The target is the gliding motility-associated protein GldM C-terminal domain-containing protein from Hanstruepera.

Target sequence: MKLSLFAVLLFLSLNVFAQEEITNCEVTLTKEAFLQKPIPDSCFGLSVDEIPPKIRSFKIKFRKHPSISLHGNQLNGLGKNYLKMTPVGDYITIFDIKLLEESNIKPPKSIVIEIVSKKE

Starting minibinder sequence: DEQQERILQRFINVFNEDMQLIASGIEDREEGLRDLERLFQNYLEASEESGAPEERLEIIREHLRRAQAQ

Predicted starting complex, target first:
């Protein structure tokens, strides 16, 4: 009896994933930080000894503009122009993330980024 | 929970804005609808994997169906 209760508790702890911390990554970035690296390492749910996987491509949605396909973890000229047009407080969505190589680390399905101003 | 409601509202805003871009001809209809479908399909899958409540999933599905029905 005590052994079966312990096994049930272990199974419950194994199945308890924190809700939505991997699948709906929400971050805040300044325009400078976003320009340097659009997909933050924090969105991969990395353990202490993991490094982020390399990005092959992703799609990005700026408010009120068509989606853009981008290669690598960077913006192209059009993406830089749309970023310049994005007001502080507005949101950018990244989706359709594809990795350069197969990895045990899965990319998030979507990322929502709030653009903020520099503090201080 | 409040964070997830804000995220849902952001996706709904994007849907409505994209439909306007398509209707006005600013965004290509075929490409724009394909990208909108991918955006909401990925959001649905992410929400399913994270165990989102069925009410939220159904709202996402309704928008996906609307994009597909165009």
């Amino acid at each position: 009896m005590k052994l079966s209760l312990f096994a049930v508790l272990l199974f419950l702890s194994l199945n308890v994933f924190a809700q939505e911390e991997i699948t709906n990554c929400e971050v805040t970035l300044t325009k400078e930080a976003f320009l340097q690296k659009p997909i933050p390492d924090s969105c991969f749910g990395l353990s202490v000894d993991e490094i982020p996987p390399k990005i092959r491509s992703f799609k990005i949605k700026f408010r009120k503009h068509p989606s853009i396909s981008l290669h690598g973890n960077q913006l192209n000229g059009l993406g830089k122009n749309y970023l310049k047009m994005t007001p502080v407080g507005d949101y950018i969505t990244i989706f359709d993330i594809k990795l350069l190589e197969e990895s045990n680390i899965k990319p998030p399905k979507s990322i929502v980024i709030e653009i903020v101003s520099k503090k201080e | 929970d409040e964070q997830q409601e804000r995220i849902l509202q952001r996706f709904i805003n994007v849907f409505n804005e994209d439909m306007q871009l398509i209707a006005s001809g600013i965004e290509d209809r075929e490409e724009g609808l394909r990208d909108l479908e991918r955006l909401f399909q990925n959001y649905l899958e992410a929400s399913e994997e994270s165990g989102a409540p069925e009410e939220r999933l159904e709202i996402i599905r309704e928008h996906l169906r609307r994009a597909q029905a165009q």

All structures, and all judgments of whether a swap strengthens, weakens or maintains binding, are computed rather than measured.

## Step 1: p.Glu17Asp

With p.Glu17Asp, the binder likely ranks alongside the running best, here the starting design. Glu17, in the binder's first helix, lies against target loop residues Arg63 and Lys64 and forms a salt bridge with Arg63. Aspartate keeps the bridge and the Lys64 contact and adds a hydrogen bond to the Lys64 backbone. Either acid seems to suit this basic loop, and Glu17 stays.

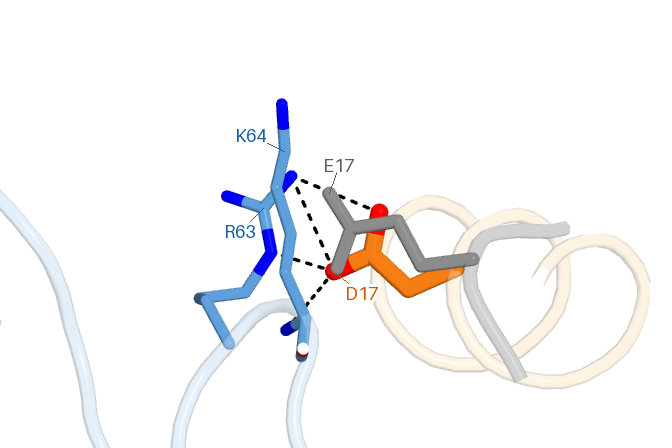
The p.Glu17Asp swap beside target Arg63 and Lys64, with the old side chain in gray, the new in orange and target residues in blue. These views use one predicted model apiece and draw its polar contacts as dashes; the text counts only contacts that most of the models share.

## Step 2: p.Ala52Glu

The predicted affinity of the p.Ala52Glu variant, set against the running best, comes out behind. Neither side chain at this binder loop position touches the target consistently. Elsewhere, binder Arg10 gains a salt bridge to target Glu114 and binder Asp35 a hydrogen bond to target Ser67, while binder Glu17 loses contact with target Lys64. These mixed changes give no clear explanation, and Ala52 is retained.

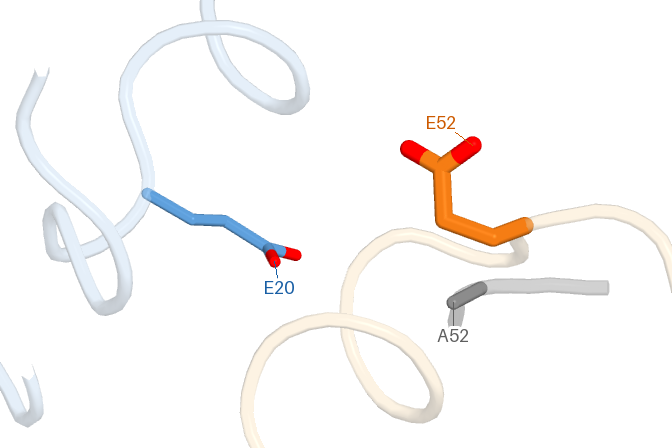
The p.Ala52Glu swap, with target Glu20.

## Step 3: p.Arg56Phe

For p.Arg56Phe, the computed result is equivalent to the running best. Position 56 lies in the binder's third helix, and neither arginine nor phenylalanine makes a lasting contact with the target, which may be why so different a side chain is tolerated. The swap is not adopted.

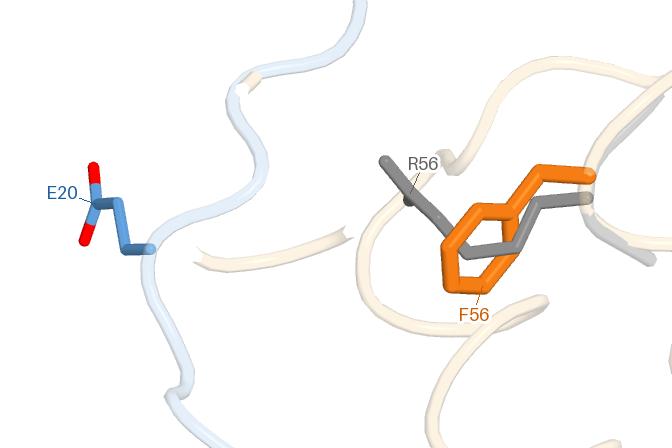
The p.Arg56Phe swap, with target Glu20.

## Step 4: p.Leu21Phe

With p.Leu21Phe, the binder is expected to rank level with the running best. Leu21, in the first helix, rests against target His65. The larger ring also reaches Lys64 and Pro66 in the same target loop, and binder Arg10 picks up contacts with target Lys61, Ile92 and Thr93. The broader contact brings no predicted benefit, so Leu21 remains.

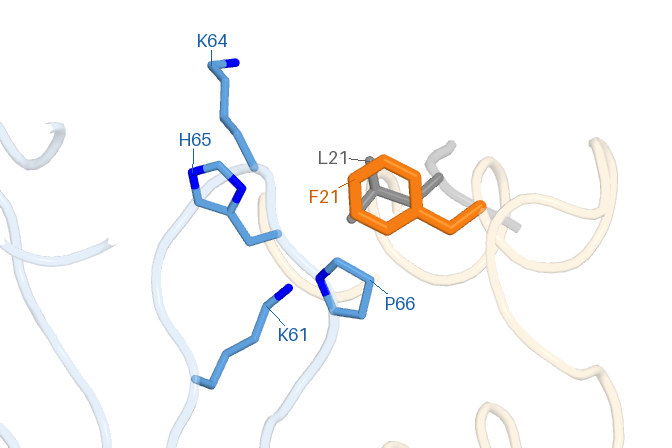
The p.Leu21Phe swap, with target Lys61, Lys64, His65 and Pro66.

## Step 5: p.Gly51Ile

The modelled affinity of the p.Gly51Ile variant falls far behind that of the running best. This binder loop position has no persistent target contact before or after, yet the binder docks differently. Glycine can adopt backbone angles that a β-branched residue resists, so isoleucine may distort the loop that follows the second helix. Gly51 is kept.

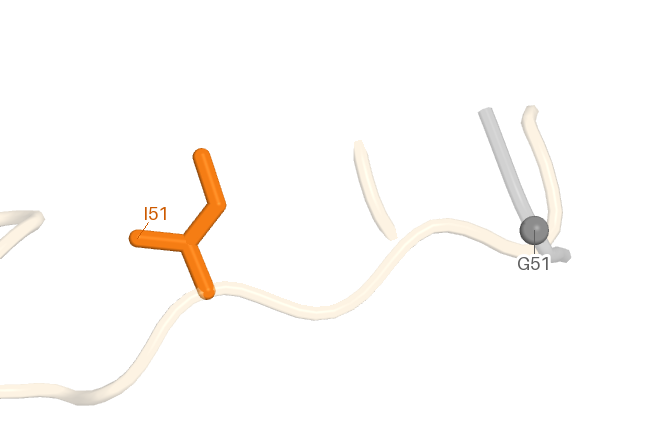
The p.Gly51Ile swap, with the old binder overlaid on the new pose and no target residue near enough to draw.

## Step 6: p.Asn16Glu

For p.Asn16Glu, the prediction is an improvement on the running best. Neither residue at this first-helix position engages the target steadily, although binder Arg10 gains a backbone hydrogen bond with target Tyr91 and a salt bridge with target Glu114. That bridge also appears in steps 1 and 2 without benefit, so it is a weak explanation. Glutamate favors helices more than asparagine does and may act by steadying the binder. The variant becomes the running best.

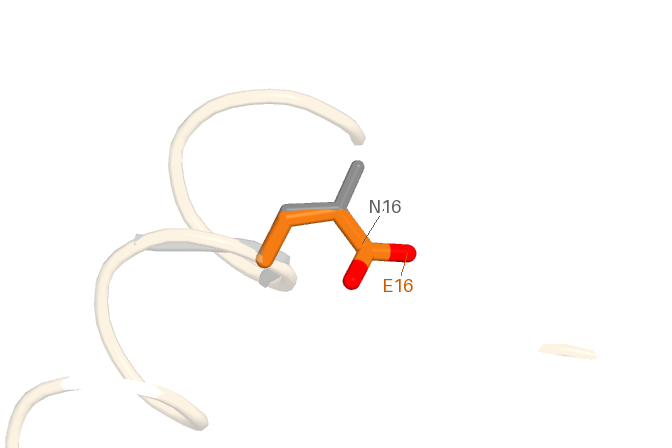
The p.Asn16Glu swap, with no target residue near enough to draw.

## Step 7: p.Val14Ala

With p.Val14Ala, the binder likely ranks far below the running best. Val14, in the first helix, lies against Lys61 on a target strand. Alanine loses that contact and only grazes target Tyr91, while binder Ala46 parts from target Asn24. Valine probably covers the hydrocarbon stem of the lysine in a way that a lone methyl group cannot, and it stays.

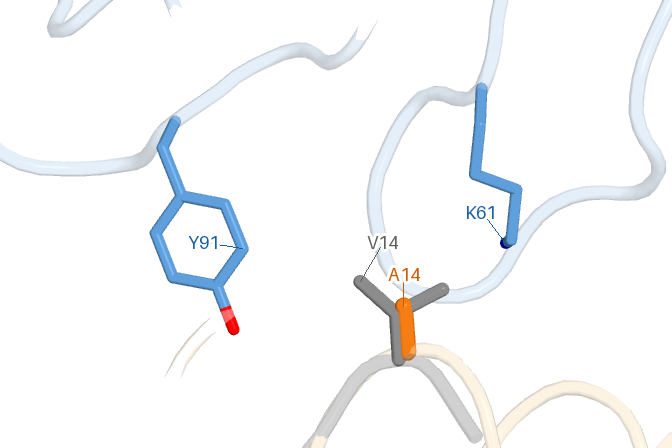
The p.Val14Ala swap, with target Lys61 and Tyr91.

## Step 8: p.Arg38Gln

The predicted affinity of the p.Arg38Gln variant comes out ahead of the running best. Arg38, in the binder's second helix, contacts target Phe95 and forms a salt bridge with target Asp96, but holds its positive charge close to target Lys59. Glutamine still touches Phe95 and Asp96 and hydrogen-bonds to both Lys59 and Asp96.

Replacing repulsion with a hydrogen bond plausibly outweighs the lost bridge. The gain comes even though binder Arg10 gives up the two interactions acquired in step 6 and binder Asp35 no longer nestles against target Lys59. The swap is carried forward.

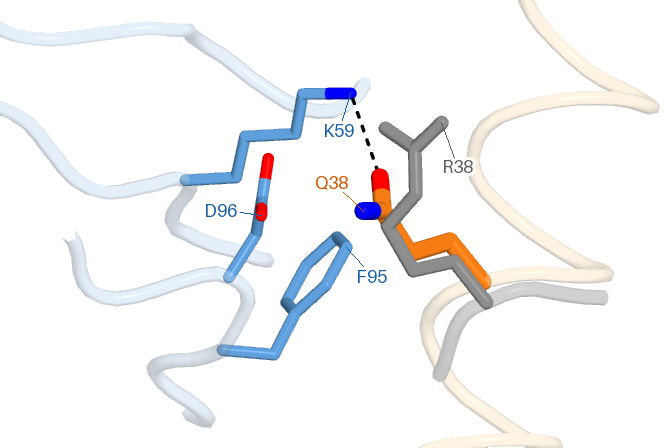
The p.Arg38Gln swap, with target Lys59, Phe95 and Asp96.

## Step 9: p.Glu49Gln

For p.Glu49Gln, the computed result is far better than the running best. Glu49, late in the second helix, touches target Thr23 and forms a salt bridge with target Lys109, but also sits near the like charge of target Glu21. Glutamine gives up all three and merely brushes target Ile22.

The first helix changes its contacts too. Binder Ile7, Arg10 and Asn13 gain contacts with target Tyr91, the Lys61 backbone and Arg63, respectively. Binder Gln3 and Ile7 leave target Glu26, and binder Phe11 leaves target Thr93. Removing an acid from beside the target's Glu21 may let the binder settle more favorably. This variant becomes the running best.

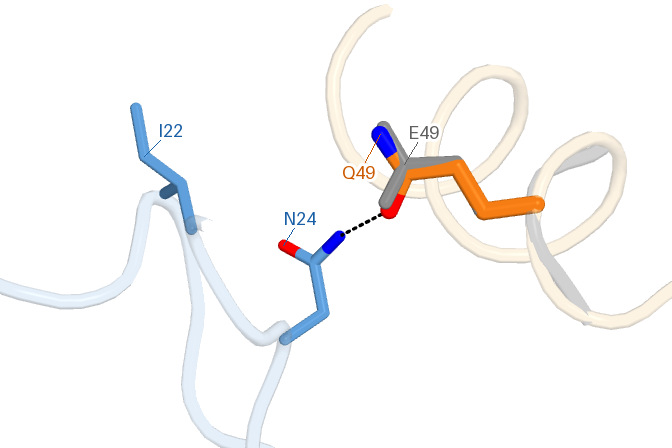
The p.Glu49Gln swap, with target Ile22 and Asn24 and the old binder overlaid on the new pose.

## Step 10: p.Leu21Met

With p.Leu21Met, the binder probably ranks alongside the running best. Binder Leu21 now touches target His65 and Pro66. Methionine keeps both and adds target Lys64, while binder Ile26 loses its contact with target Pro66. Together with step 4, this suggests that several sizeable hydrophobic side chains serve equally well here. Leu21 stays.

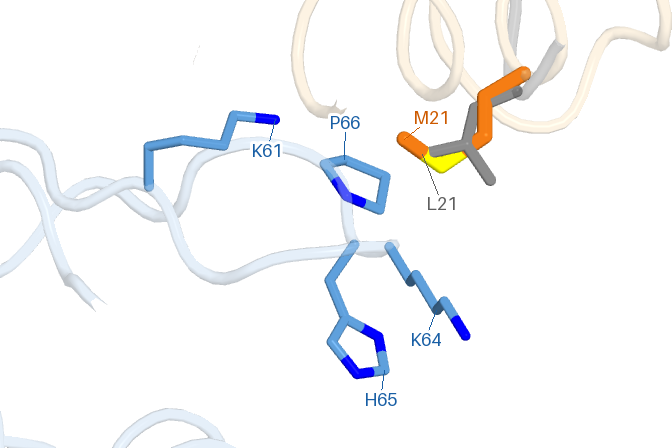
The p.Leu21Met swap, with target Lys61, Lys64, His65 and Pro66.

## Step 11: p.Glu45Ser

The predicted affinity of the p.Glu45Ser variant, set against the running best, comes out even. Glu45, in the second helix, forms a salt bridge with Lys109 in a target loop, whereas serine makes no regular contact. The bridge seems to contribute little, as is common for ion pairs that compete with water. The swap is not adopted.

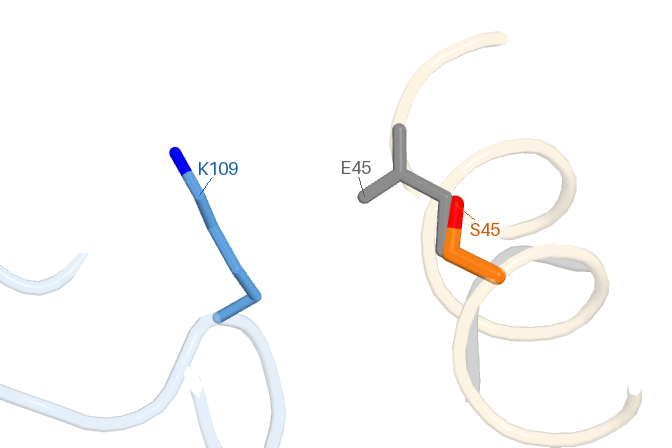
The p.Glu45Ser swap, with target Lys109.

## Step 12: p.Phe11Tyr

For p.Phe11Tyr, the prediction matches the running best. Both rings at this first-helix position lie against Val112 on a target strand. The added hydroxyl finds no target partner and appears to leave the hydrophobic contact undisturbed. Phe11 remains.

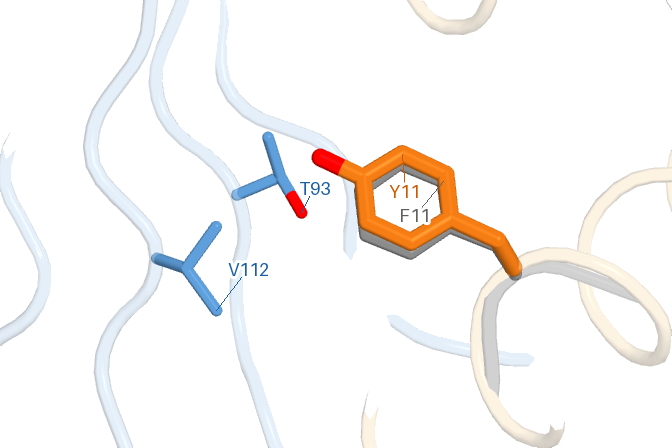
The p.Phe11Tyr swap, with target Thr93 and Val112.

## Step 13: p.Gln4Asp

With p.Gln4Asp, the binder likely ranks on a par with the running best. Gln4, near the start of the first helix, hydrogen-bonds to target Glu26. The shorter, acidic aspartate loses that bond without forming another, and binder Gln49 gains a contact with target Thr23. The hydrogen bond appears dispensable, but the running best is unchanged.

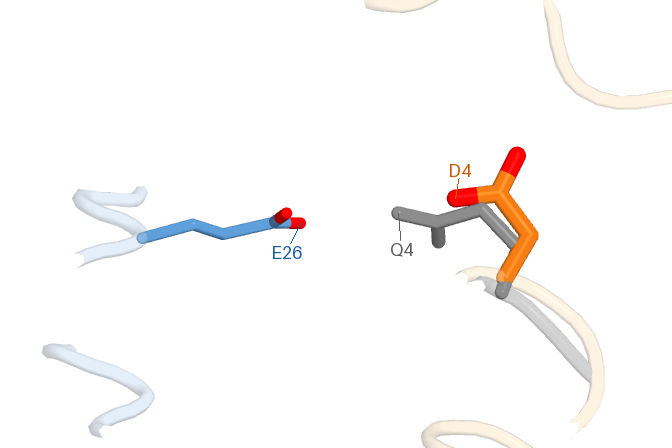
The p.Gln4Asp swap, with target Glu26.

## Step 14: p.Glu27Trp

The computed affinity of the p.Glu27Trp variant comes out far behind the running best. Glu27, in the loop between the binder's first two helices, lies against target Pro66, and in the starting design it also forms a salt bridge with target Lys61. With tryptophan, the complex cannot be modelled reliably, so no new contacts can be assigned. A large hydrophobic group may be a poor substitute for an acid near this basic surface. Glu27 is kept.

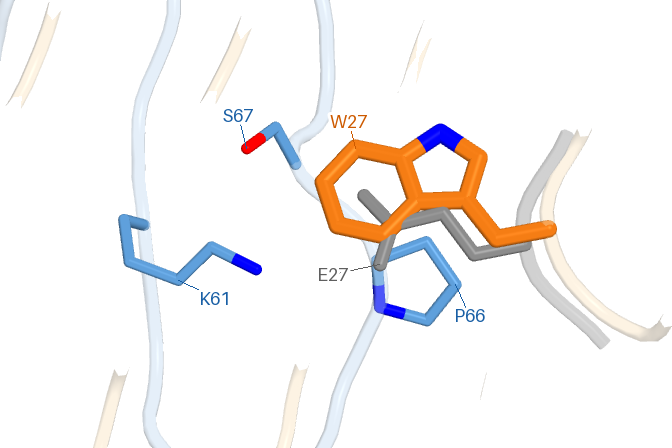
The p.Glu27Trp variant overlaid on the earlier design's pose, with target Lys61, Pro66 and Ser67.

## Step 15: p.Glu45Trp

For p.Glu45Trp, the modelled result is equivalent to the running best. Tryptophan exchanges the glutamate's salt bridge with target Lys109 for close contact with Lys109 and target Thr23. Acidic, small and aromatic side chains thus fare alike, suggesting a permissive position. Glu45 stays.

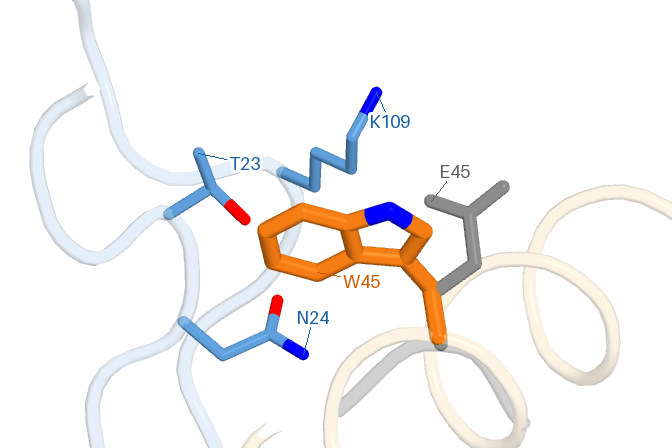
The p.Glu45Trp swap, with target Thr23, Asn24 and Lys109.

## Step 16: p.Glu27Ile

With p.Glu27Ile, the binder likely ranks far below the running best. The contact between binder Glu27 and target Pro66 disappears, the binder takes another pose, and isoleucine only skims target Lys61 and Thr93. Two hydrophobic residues of different sizes are both costly here, so bulk alone is an unlikely cause. Glutamate may supply a complementary charge or support the binder loop's shape, and it is retained.

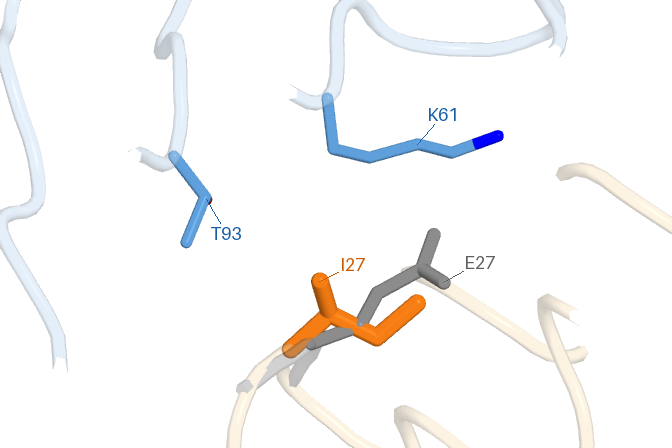
The p.Glu27Ile swap, with target Lys61 and Thr93 and the old binder overlaid on the new pose.

## Final design and what the predictions favor

The best design overall carries p.Asn16Glu, p.Arg38Gln and p.Glu49Gln. It is predicted to bind far better than the starting design, with a confidently modelled interface.

Final sequence: DEQQERILQRFINVFEEDMQLIASGIEDREEGLRDLEQLFQNYLEASEQSGAPEERLEIIREHLRRAQAQ

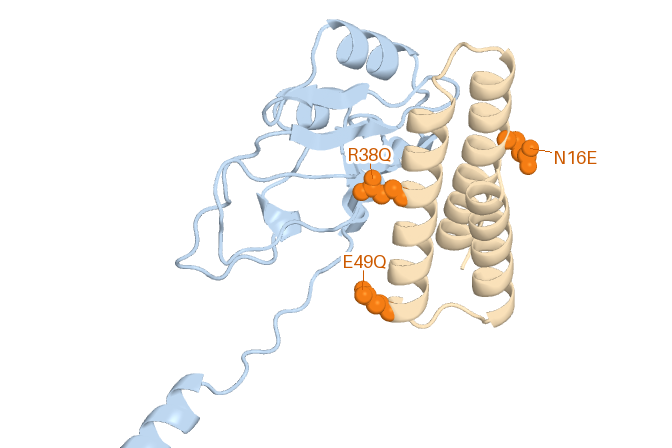
The final complex, with the target in pale blue, the binder in pale orange and the side chains that differ from the start as orange spheres.

The predictions favor two helices that lay hydrophobic side chains across the target's strands. Binder Val14 covers target Lys61, and trimming it to alanine is very costly. Binder Ile7 meets target Tyr91 and Val112, and an aromatic ring at binder position 11 also meets Val112. Binder Leu39 spans target Lys61, Thr93 and Phe95, while leucine or a similar hydrophobic residue at binder position 21 suits target His65 and Pro66.

Acids face the target's basic residues, with binder Glu17 (or aspartate) at Arg63, Asp18 at Lys61 and Asp35 at Lys59. The roles of binder Ile7, Asp18, Asp35 and Leu39 rest on modelled contacts alone, since none is swapped. Where a binder charge would sit near a like charge, as at position 38 by target Lys59 and position 49 by target Glu21, neutral glutamine is favored even at the price of a salt bridge. Glutamate is preferred to asparagine at binder position 16, apparently for an indirect reason.

Binder positions 4, 45 and 56 tolerate the swaps tried, and added bulk at 21 or 45 brings no predicted gain. The binder's loops are less forgiving: the predictions favor keeping Glu27, Gly51 and Ala52, and avoiding hydrophobic residues at 27, isoleucine at 51 and glutamate at 52.